Engineer: A tyrosine sits on a strand of this target, an actinomycete 8-oxo-dGTP diphosphatase, offering both an aromatic face and a hydroxyl. Here is the target sequence: MSSPIRVVGAVFVDGNRFLACRKAAGKSLAGMWEFPGGKIEEGETPKQALAREIEEELSVIATVGDKVTTTVYEYDFATIELTTFLCTIESGDLTLSDHDAIRWVSPAEAQELDWAPADIPAVKLVSSRL

The starting design is a 68-residue minibinder: QFTAEDLEILKEAARESFRYLEREIKNAEDDDPDEVARLRALLERLEKKYVFRFDDYRFDKDGNLIED

Predicted complex (target, then binder):
């Protein structure tokens, strides 16, 4: 089969809540929620890619910490390899550019969101650990 | 290394991921028969192999860990 698309995602935790971002119209899986991030580009480590994507998408500088998990999910159009990392905002104010909404959600609130399937394992692991 | 609680959580994540595919088939049934055919073929393949892989663990649609 085709090689997976390697993607990274950031888990920002604040108290008993974590950050969810809603995919904008015109994007794959538009209207579904995800951890913010993006594709790993040639020559980047996963953590370098994530720091870059967070600055591009949310206009903040973040410290990328420990890995939560790597999930491989097969859609009919592509196979996604998503690696999520715990992150801390160091500076900046969240400003959306690629997403049309953000929410800080508790585990209970997270269950109400329509998450992209590749993100679900990390959502549940993080929720269990808050 | 994942705890027993982590593995139980991941079983449910596997079930949810499979339910997403079933929902997409239902949503497409009235509009796009070719998409329905592709999604059903994917569903059948995943039922025989695994719903998703997470680190080195693989789970089927019922949340059972698949042995290598």
């Amino acid at each position: 089969m085709s090689s997976p698309i390697r993607v990274v995602g950031a888990v920002f935790v604040d108290g008993n809540r974590f950050l969810a971002c809603r995919k904008a119209a015109g994007k794959s899986l538009a209207g579904m929620w995800e951890f913010p991030g993006g594709k790993i580009e040639e020559g980047e480590t996963p953590k370098q890619a994530l720091a870059r994507e967070i600055e591009e998408e949310l206009s903040v500088i973040a410290t990328v910490g420990d890995k939560v998990t790597t999930t491989v999910y097969e859609y009919d159009f592509a196979t996604i390899e998503l690696t999520t990392f715990l992150c801390t905002i160091e500076s900046g104010d969240l400003t959306l550019s690629d997403h049309d909404a953000i929410r800080w959600v508790s585990p209970a609130e997270a269950q109400e969101l329509d998450w992209a399937p590749a993100d679900i394992p990390a959502v549940k692991l993080v929720s269990s650990r808050l | 290394q994942f705890t027993a609680e982590d593995l139980e959580i991941l079983k449910e994540a596997a079930r949810e991921s499979f339910r997403y595919l079933e929902r997409e088939i239902k949503n497409a049934e009235d509009d796009d028969p070719d998409e329905v055919a592709r999604l059903r073929a994917l569903l059948e393949r995943l039922e025989k192999k695994y719903v998703f892989r997470f680190d080195d663990y693989r789970f089927d649609k019922d949340g059972n860990l698949i042995e290598d």

Analyst: That tyrosine is the target's Y73. All the structures and binding effects we discuss are computed, and none is measured. The starting binder has no reliably predicted position on the target.

Engineer: What does the binder mutant I9Q+E16Y+R38S+R53Q do?

Analyst: Predicted affinity is lower. The substitutions span both helices and the strand, and remove three charges. Neither version docks convincingly, so contacts cannot explain the difference.

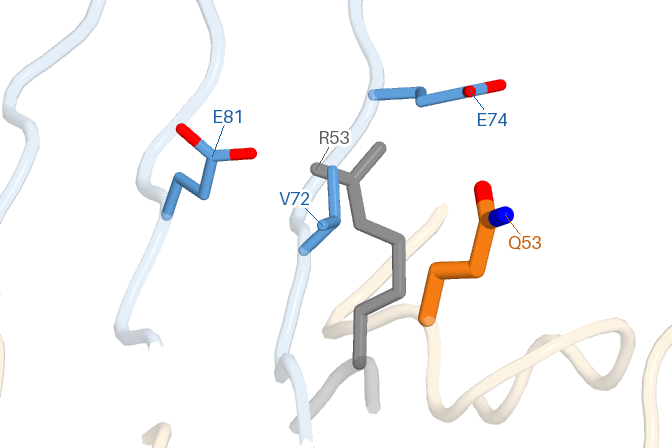
R53Q near target V72, E74 and E81, with the old side chain gray, the new one orange and target residues blue. The close-ups each come from a single predicted structure, whose polar contacts are dashed; only those that persist from model to model count as bonds in the text.

Engineer: How about I9W+S17Y+Y20W+R45K?

Analyst: It gives a predicted loss. The first helix takes on bulkier aromatics and the second keeps its charge, but the binder's placement remains uncertain.

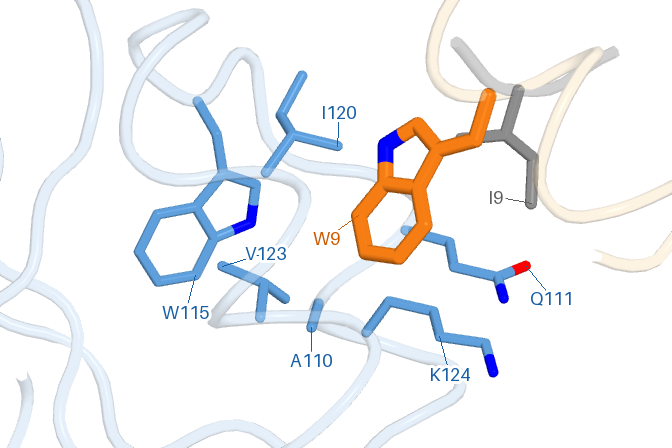
I9W near target W115, I120, V123 and K124, with the old binder overlaid on the new pose.

Engineer: And L10M+E12W+F52Y+F54D?

Analyst: This is also a predicted loss. Besides altering the first helix, it replaces a ring on the strand with a short acid. There is no dependable complex from which to read a cause.

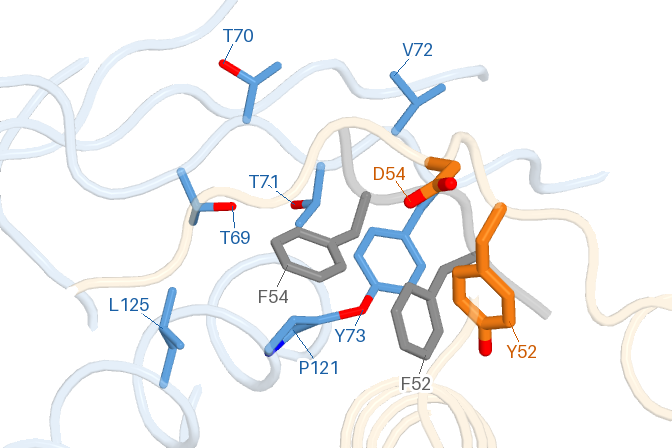
F52Y+F54D beside target T69 through Y73, P121 and L125.

Engineer: What comes of D6F+L42W+R45K+D55Y?

Analyst: Predicted affinity is about unchanged. New rings on both helices and in the loop after the strand still leave the binding mode unresolved.

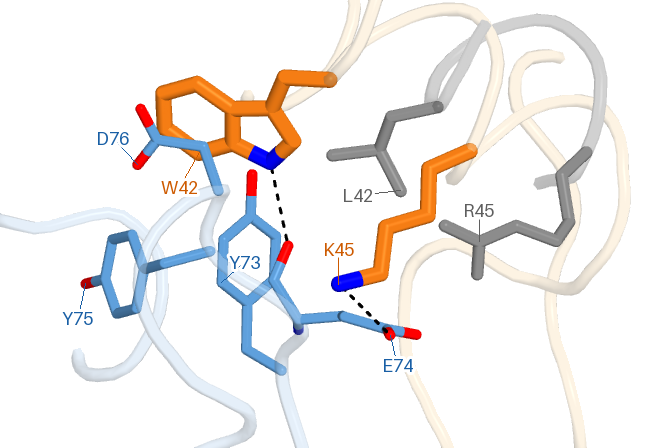
L42W+R45K near target Y73, E74, Y75 and D76.

Engineer: What about D6I+I9H+F54T+D55Q?

Analyst: A predicted loss follows. Two acids and a strand aromatic go, but with no trustworthy pose I cannot assign a reason. We still hold the starting sequence.

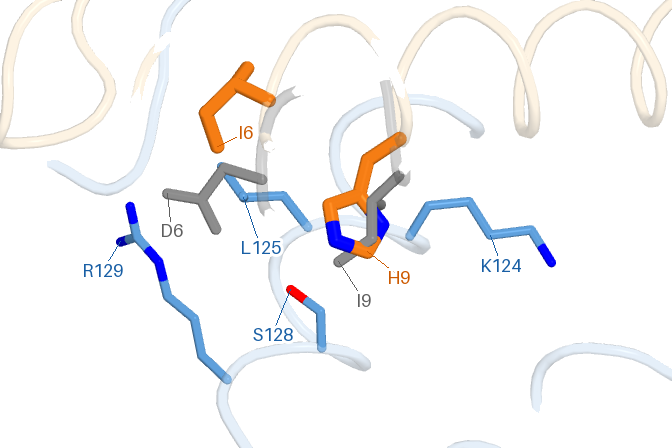
D6I+I9H near target K124, L125, S128 and R129.

Engineer: How does L46R+F54Y fare?

Analyst: It brings a predicted gain and becomes the working design. A well-defined complex now appears. Binder R46, in the loop after the second helix, lies against target Y73 and hydrogen-bonds to it and to the backbone of target E74. Arginine can do this because it combines a long, flat-tipped side chain with donors that leucine lacks. On the binder's strand, Y54 rests against target T71 and P121, bridging a strand and a helix. The substitutions arrive together, so I cannot divide the credit.

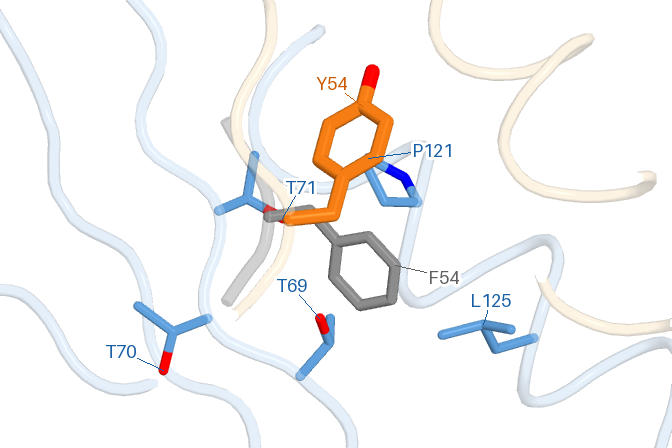
F54Y beside target T69, T70, T71, P121 and L125.

Engineer: From there, what does D6Y+E35M+L39I+Y54A do?

Analyst: The predicted loss is large, and the pose becomes unreliable. In the working design, binder D6 touches target L125 and forms a salt bridge with R129, which tyrosine cannot make. Alanine at 54 has no ring to cover target T71 and P121. Binder L39 and E35 both lie by target D76, and any relief from removing E35's like charge appears to be outweighed.

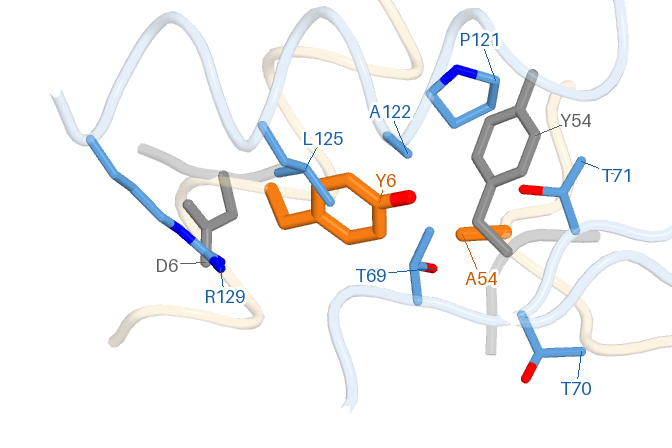
D6Y+Y54A overlaid on the earlier pose, near target T71, P121, L125 and R129.

Engineer: And E16K+L42K+R46Y+D55K?

Analyst: Predicted affinity is much lower, with no clear docking left. Binder E16 and D55 form salt bridges with target K124 and K67, respectively, so lysines there would probably be repelled. The mutant also replaces R46, with its hydrogen bonds, and L42, which leans on target E74. The charge reversals are plausible causes, though neither is isolated.

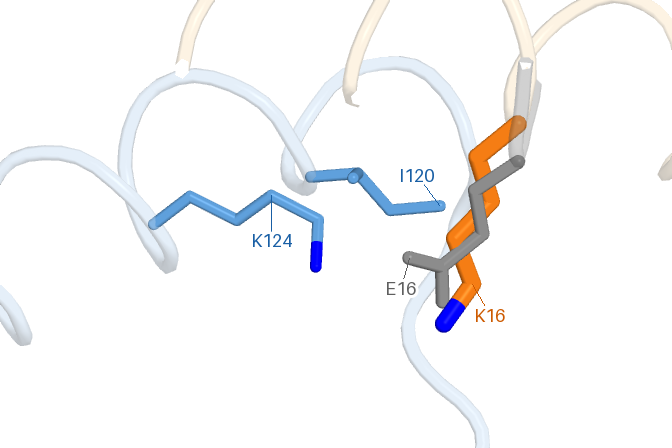
E16K overlaid on the earlier pose, beside target I120 and K124.

Engineer: What happens with A13D+R46M+Y50H+Y54V?

Analyst: There is a predicted loss, and the placement turns uncertain. Binder A13 fits against P121 and K124 on the target's helix, where aspartate may be too large or too polar. Methionine lacks R46's donors, and valine lacks Y54's reach. Binder Y50 only grazes target V72, so it has little direct contact to lose.

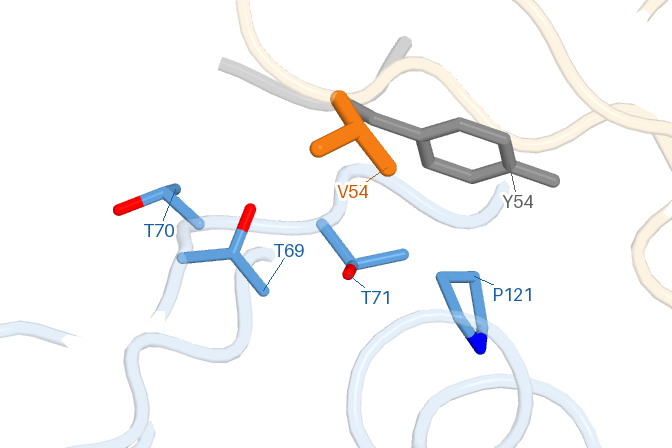
Y54V near target T69, T70, T71 and P121.

Engineer: What about E24R+D34E+L42R+F52Y?

Analyst: Predicted affinity is higher, and this is the new working design. On the second helix, position 42 goes from a leucine against target E74 to an arginine salt-bridged to target D76, a likely fit for this acidic patch. Binder L39 loses its contact with D76, and binder E35 no longer crowds that charge. Y52 lies against target Y73 as the phenylalanine does, while positions 24 and 34 make no lasting contact before or after.

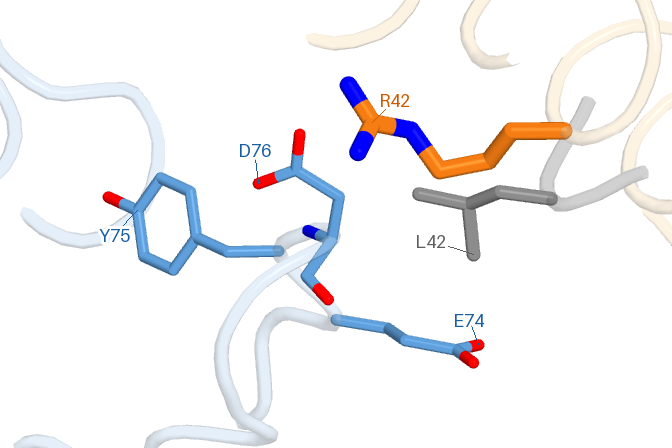
L42R beside target E74, Y75 and D76.

Engineer: How does L21E+K48E+K49R+D68Q do?

Analyst: It yields a large predicted gain, and we carry all four forward. Binder L21, on the first helix, has no stable partner, whereas E21 hydrogen-bonds to target Y73. A carboxylate is a good acceptor for a tyrosine hydroxyl. The other positions are in loops and stay out of contact, so the new bond is the visible explanation, although their charge changes may contribute.

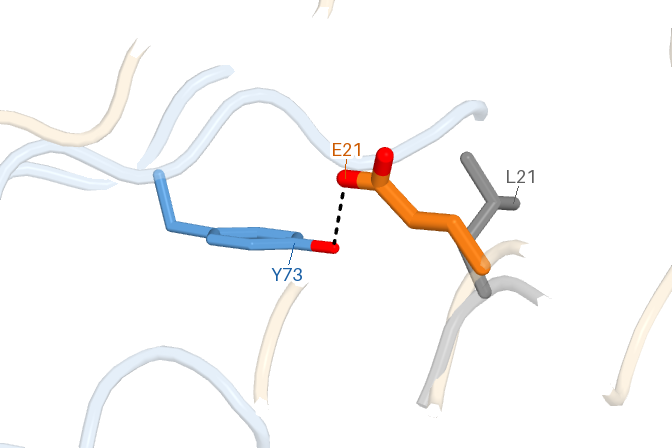
L21E beside target Y73.

Engineer: And D6E+E12D+F18Y+E47Q?

Analyst: Predicted affinity drops. Binder E6 keeps the contacts with target L125 and R129, D12 still touches target K124, and position 18 stays out of the interface. Position 47 eases away from target M1, and binder F2 loses its contact with target T69. These modest shifts only partly explain the result.

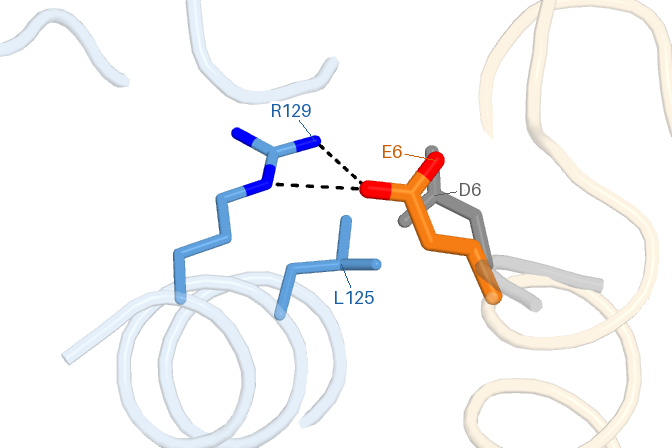
D6E beside target L125 and R129.

Engineer: What does R40K+K61N change?

Analyst: Predicted affinity stays about level, so the working design stands. Neither the helix position nor the loop position engages the target in either version. Binder R42 loses some packing against target D76, apparently at little cost.

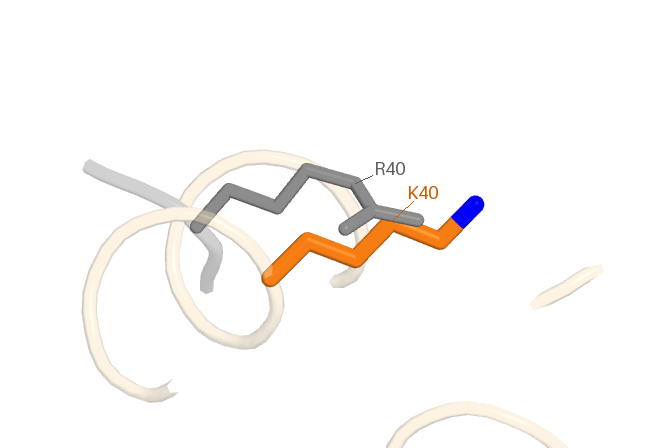
R40K, with no target residue near enough to draw.

Engineer: What about N27E+Y50G?

Analyst: The result is a large predicted loss. Contacts do not explain it, since neither position holds onto the target before or after. Glycine might loosen the loop leading into the binder's strand, but that is conjecture, and N27E on the first helix could also matter.

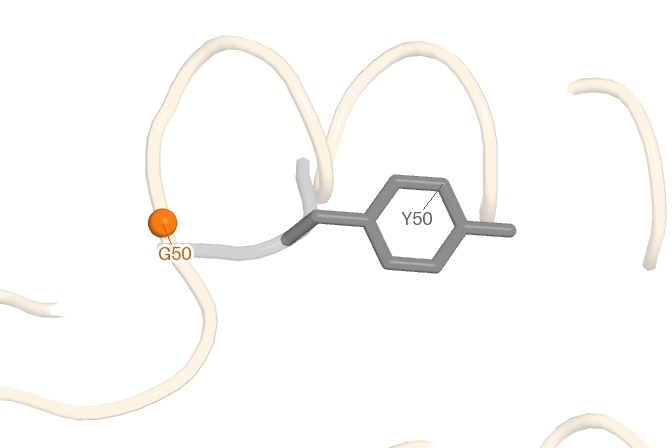
Y50G, with no target residue within drawing range.

Engineer: How does E12W+Y20M+E21W+D55W come out?

Analyst: Predicted affinity falls sharply, and the binder has no settled position. In the working design, E12 touches target K124, Y20 covers target M32 and P117, and E21 bonds to target Y73. Binder D55 pairs with target K67 and hydrogen-bonds to T69 and the backbone of T70. Tryptophans probably cannot replace the acids in these polar contacts, and methionine lacks the ring's broad face.

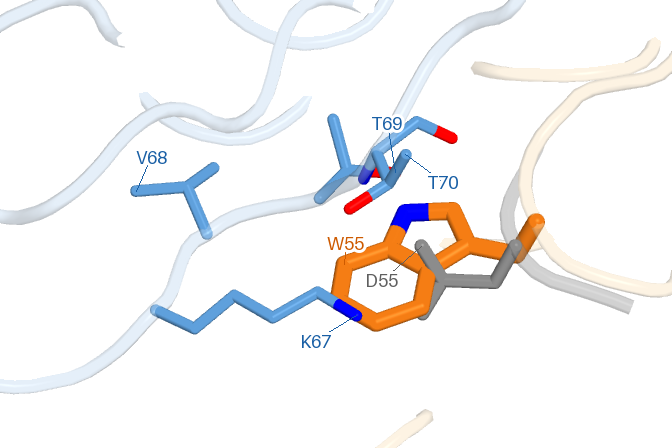
D55W overlaid on the earlier pose, near target K67, V68, T69 and T70.

Engineer: And V36A+R45E+E47D+V51L?

Analyst: This one is a predicted gain and becomes the working design. None of the new side chains, in the second helix and following loop, makes a sustained target contact, and position 47 gives up touching target M1. Binder R42, however, gains a hydrogen bond to the backbone of target Y75. The benefit may be indirect, through how the helix sits.

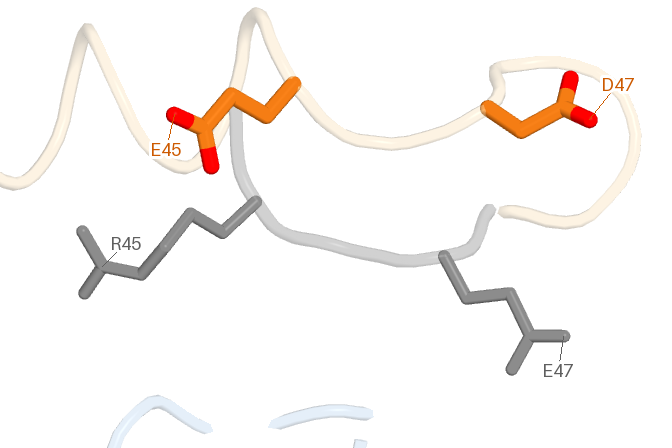
E47D+R45E, with the old binder overlaid on the new pose and no target residue near enough to draw.

Engineer: What does S17Q+Y54F do?

Analyst: There is essentially no change in predicted affinity, and we keep the working design. Binder S17 only brushes target Y73, P117 and I120. Q17 packs against target Y73, P117 and P121, with hydrogen bonds to Y73 and the P117 backbone, but binder Y52 loses its hold on Y73, perhaps offsetting this. F54 keeps the contacts with target T71 and P121, suggesting that the ring matters more than the hydroxyl.

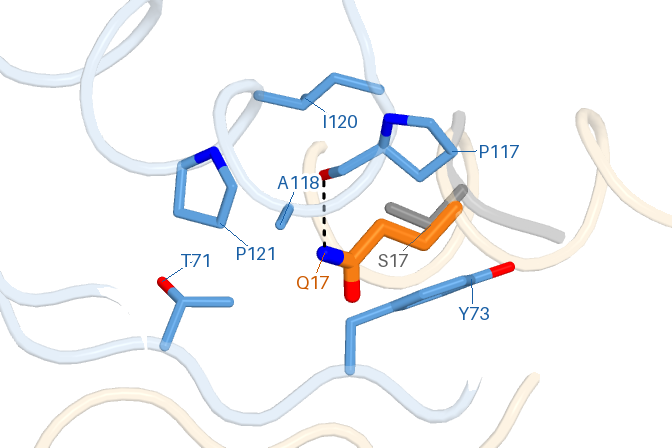
S17Q among target T71, Y73, P117, I120 and P121.

Engineer: What about D6A+E21R+R38K+R46S?

Analyst: A large predicted loss results, and the pose is no longer dependable. In the working design, binder D6, R38 and R46 form salt bridges with target R129, D76 and E74, respectively. Alanine and serine cannot make those pairs, though lysine could. Arginine at 21 also removes the carboxylate that bonds to target Y73, so several losses probably add up.

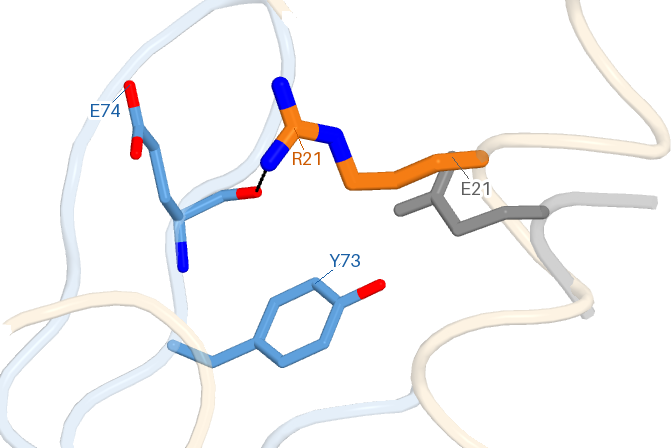
E21R near target Y73 and E74.

Engineer: And Y20R+E35K+R53H+D55A?

Analyst: Predicted affinity is far lower, and the docking becomes uncertain. Arginine puts a charge where binder Y20 meets the nonpolar target M32 and P117. Alanine drops binder D55's side-chain bonds to target K67 and T69. Binder R53 packs against target V72 and pairs with it through the backbone, which histidine could in principle preserve. E35K removes a like charge near target D76, but any benefit is hidden.

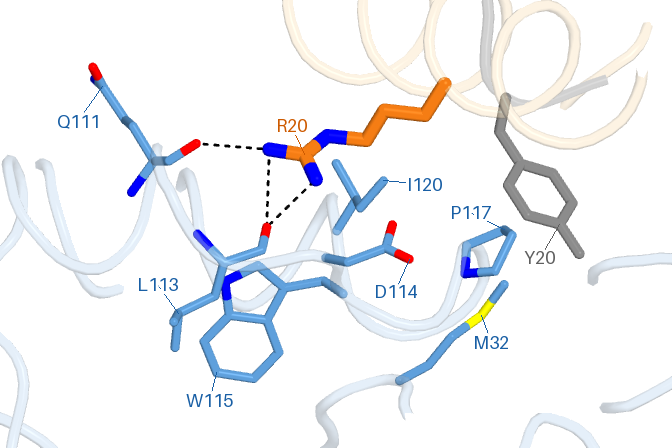
Y20R near target M32, D114, W115, P117 and I120.

Engineer: Which design is best overall?

Analyst: It is the one carrying L46R+F54Y, E24R+D34E+L42R+F52Y, L21E+K48E+K49R+D68Q and V36A+R45E+E47D+V51L. Its interface is confidently modelled, and its predicted affinity is far higher than the starting design's. Here is its sequence: QFTAEDLEILKEAARESFRYEERRIKNAEDDDPEEAARLRARLEERDERYLYRYDDYRFDKDGNLIEQ

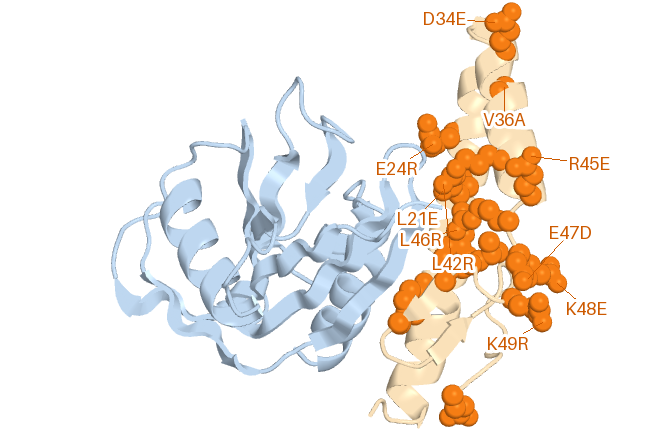
The whole final complex, with the target pale blue, the binder pale orange and side chains that differ from the start as orange spheres.

Engineer: What does this target want from a binder?

Analyst: The predictions favor a binder that grips the target's strand and neighbouring helix together. Binder R53 and D55 pair through their backbones with target V72 and T70. An aromatic at 54, tyrosine or phenylalanine, spans target T71 and P121. Target Y73 takes a ring from binder position 52 and a hydrogen bond from a glutamate at 21.

Along the target's helix, from P117 to S128, the models favor nonpolar packing from binder F2, I9, L10, a small A13 and an aromatic Y20. Charges are matched around this core. Binder acids at 6, 16 and 55 meet target R129, K124 and K67. Binder arginines at 24, 38 and 42 meet target D76, with R46 at E74 and R23 at D114.

Most of these preferences are inferred from grouped substitutions. With that caution, the predictions argue against reversing or removing the paired charges, shrinking the ring at 54, or putting charge at 13 or 20. They also warn against treating the loop before the binder's strand as free to change, since mutants there shift predicted affinity in both directions with little direct contact.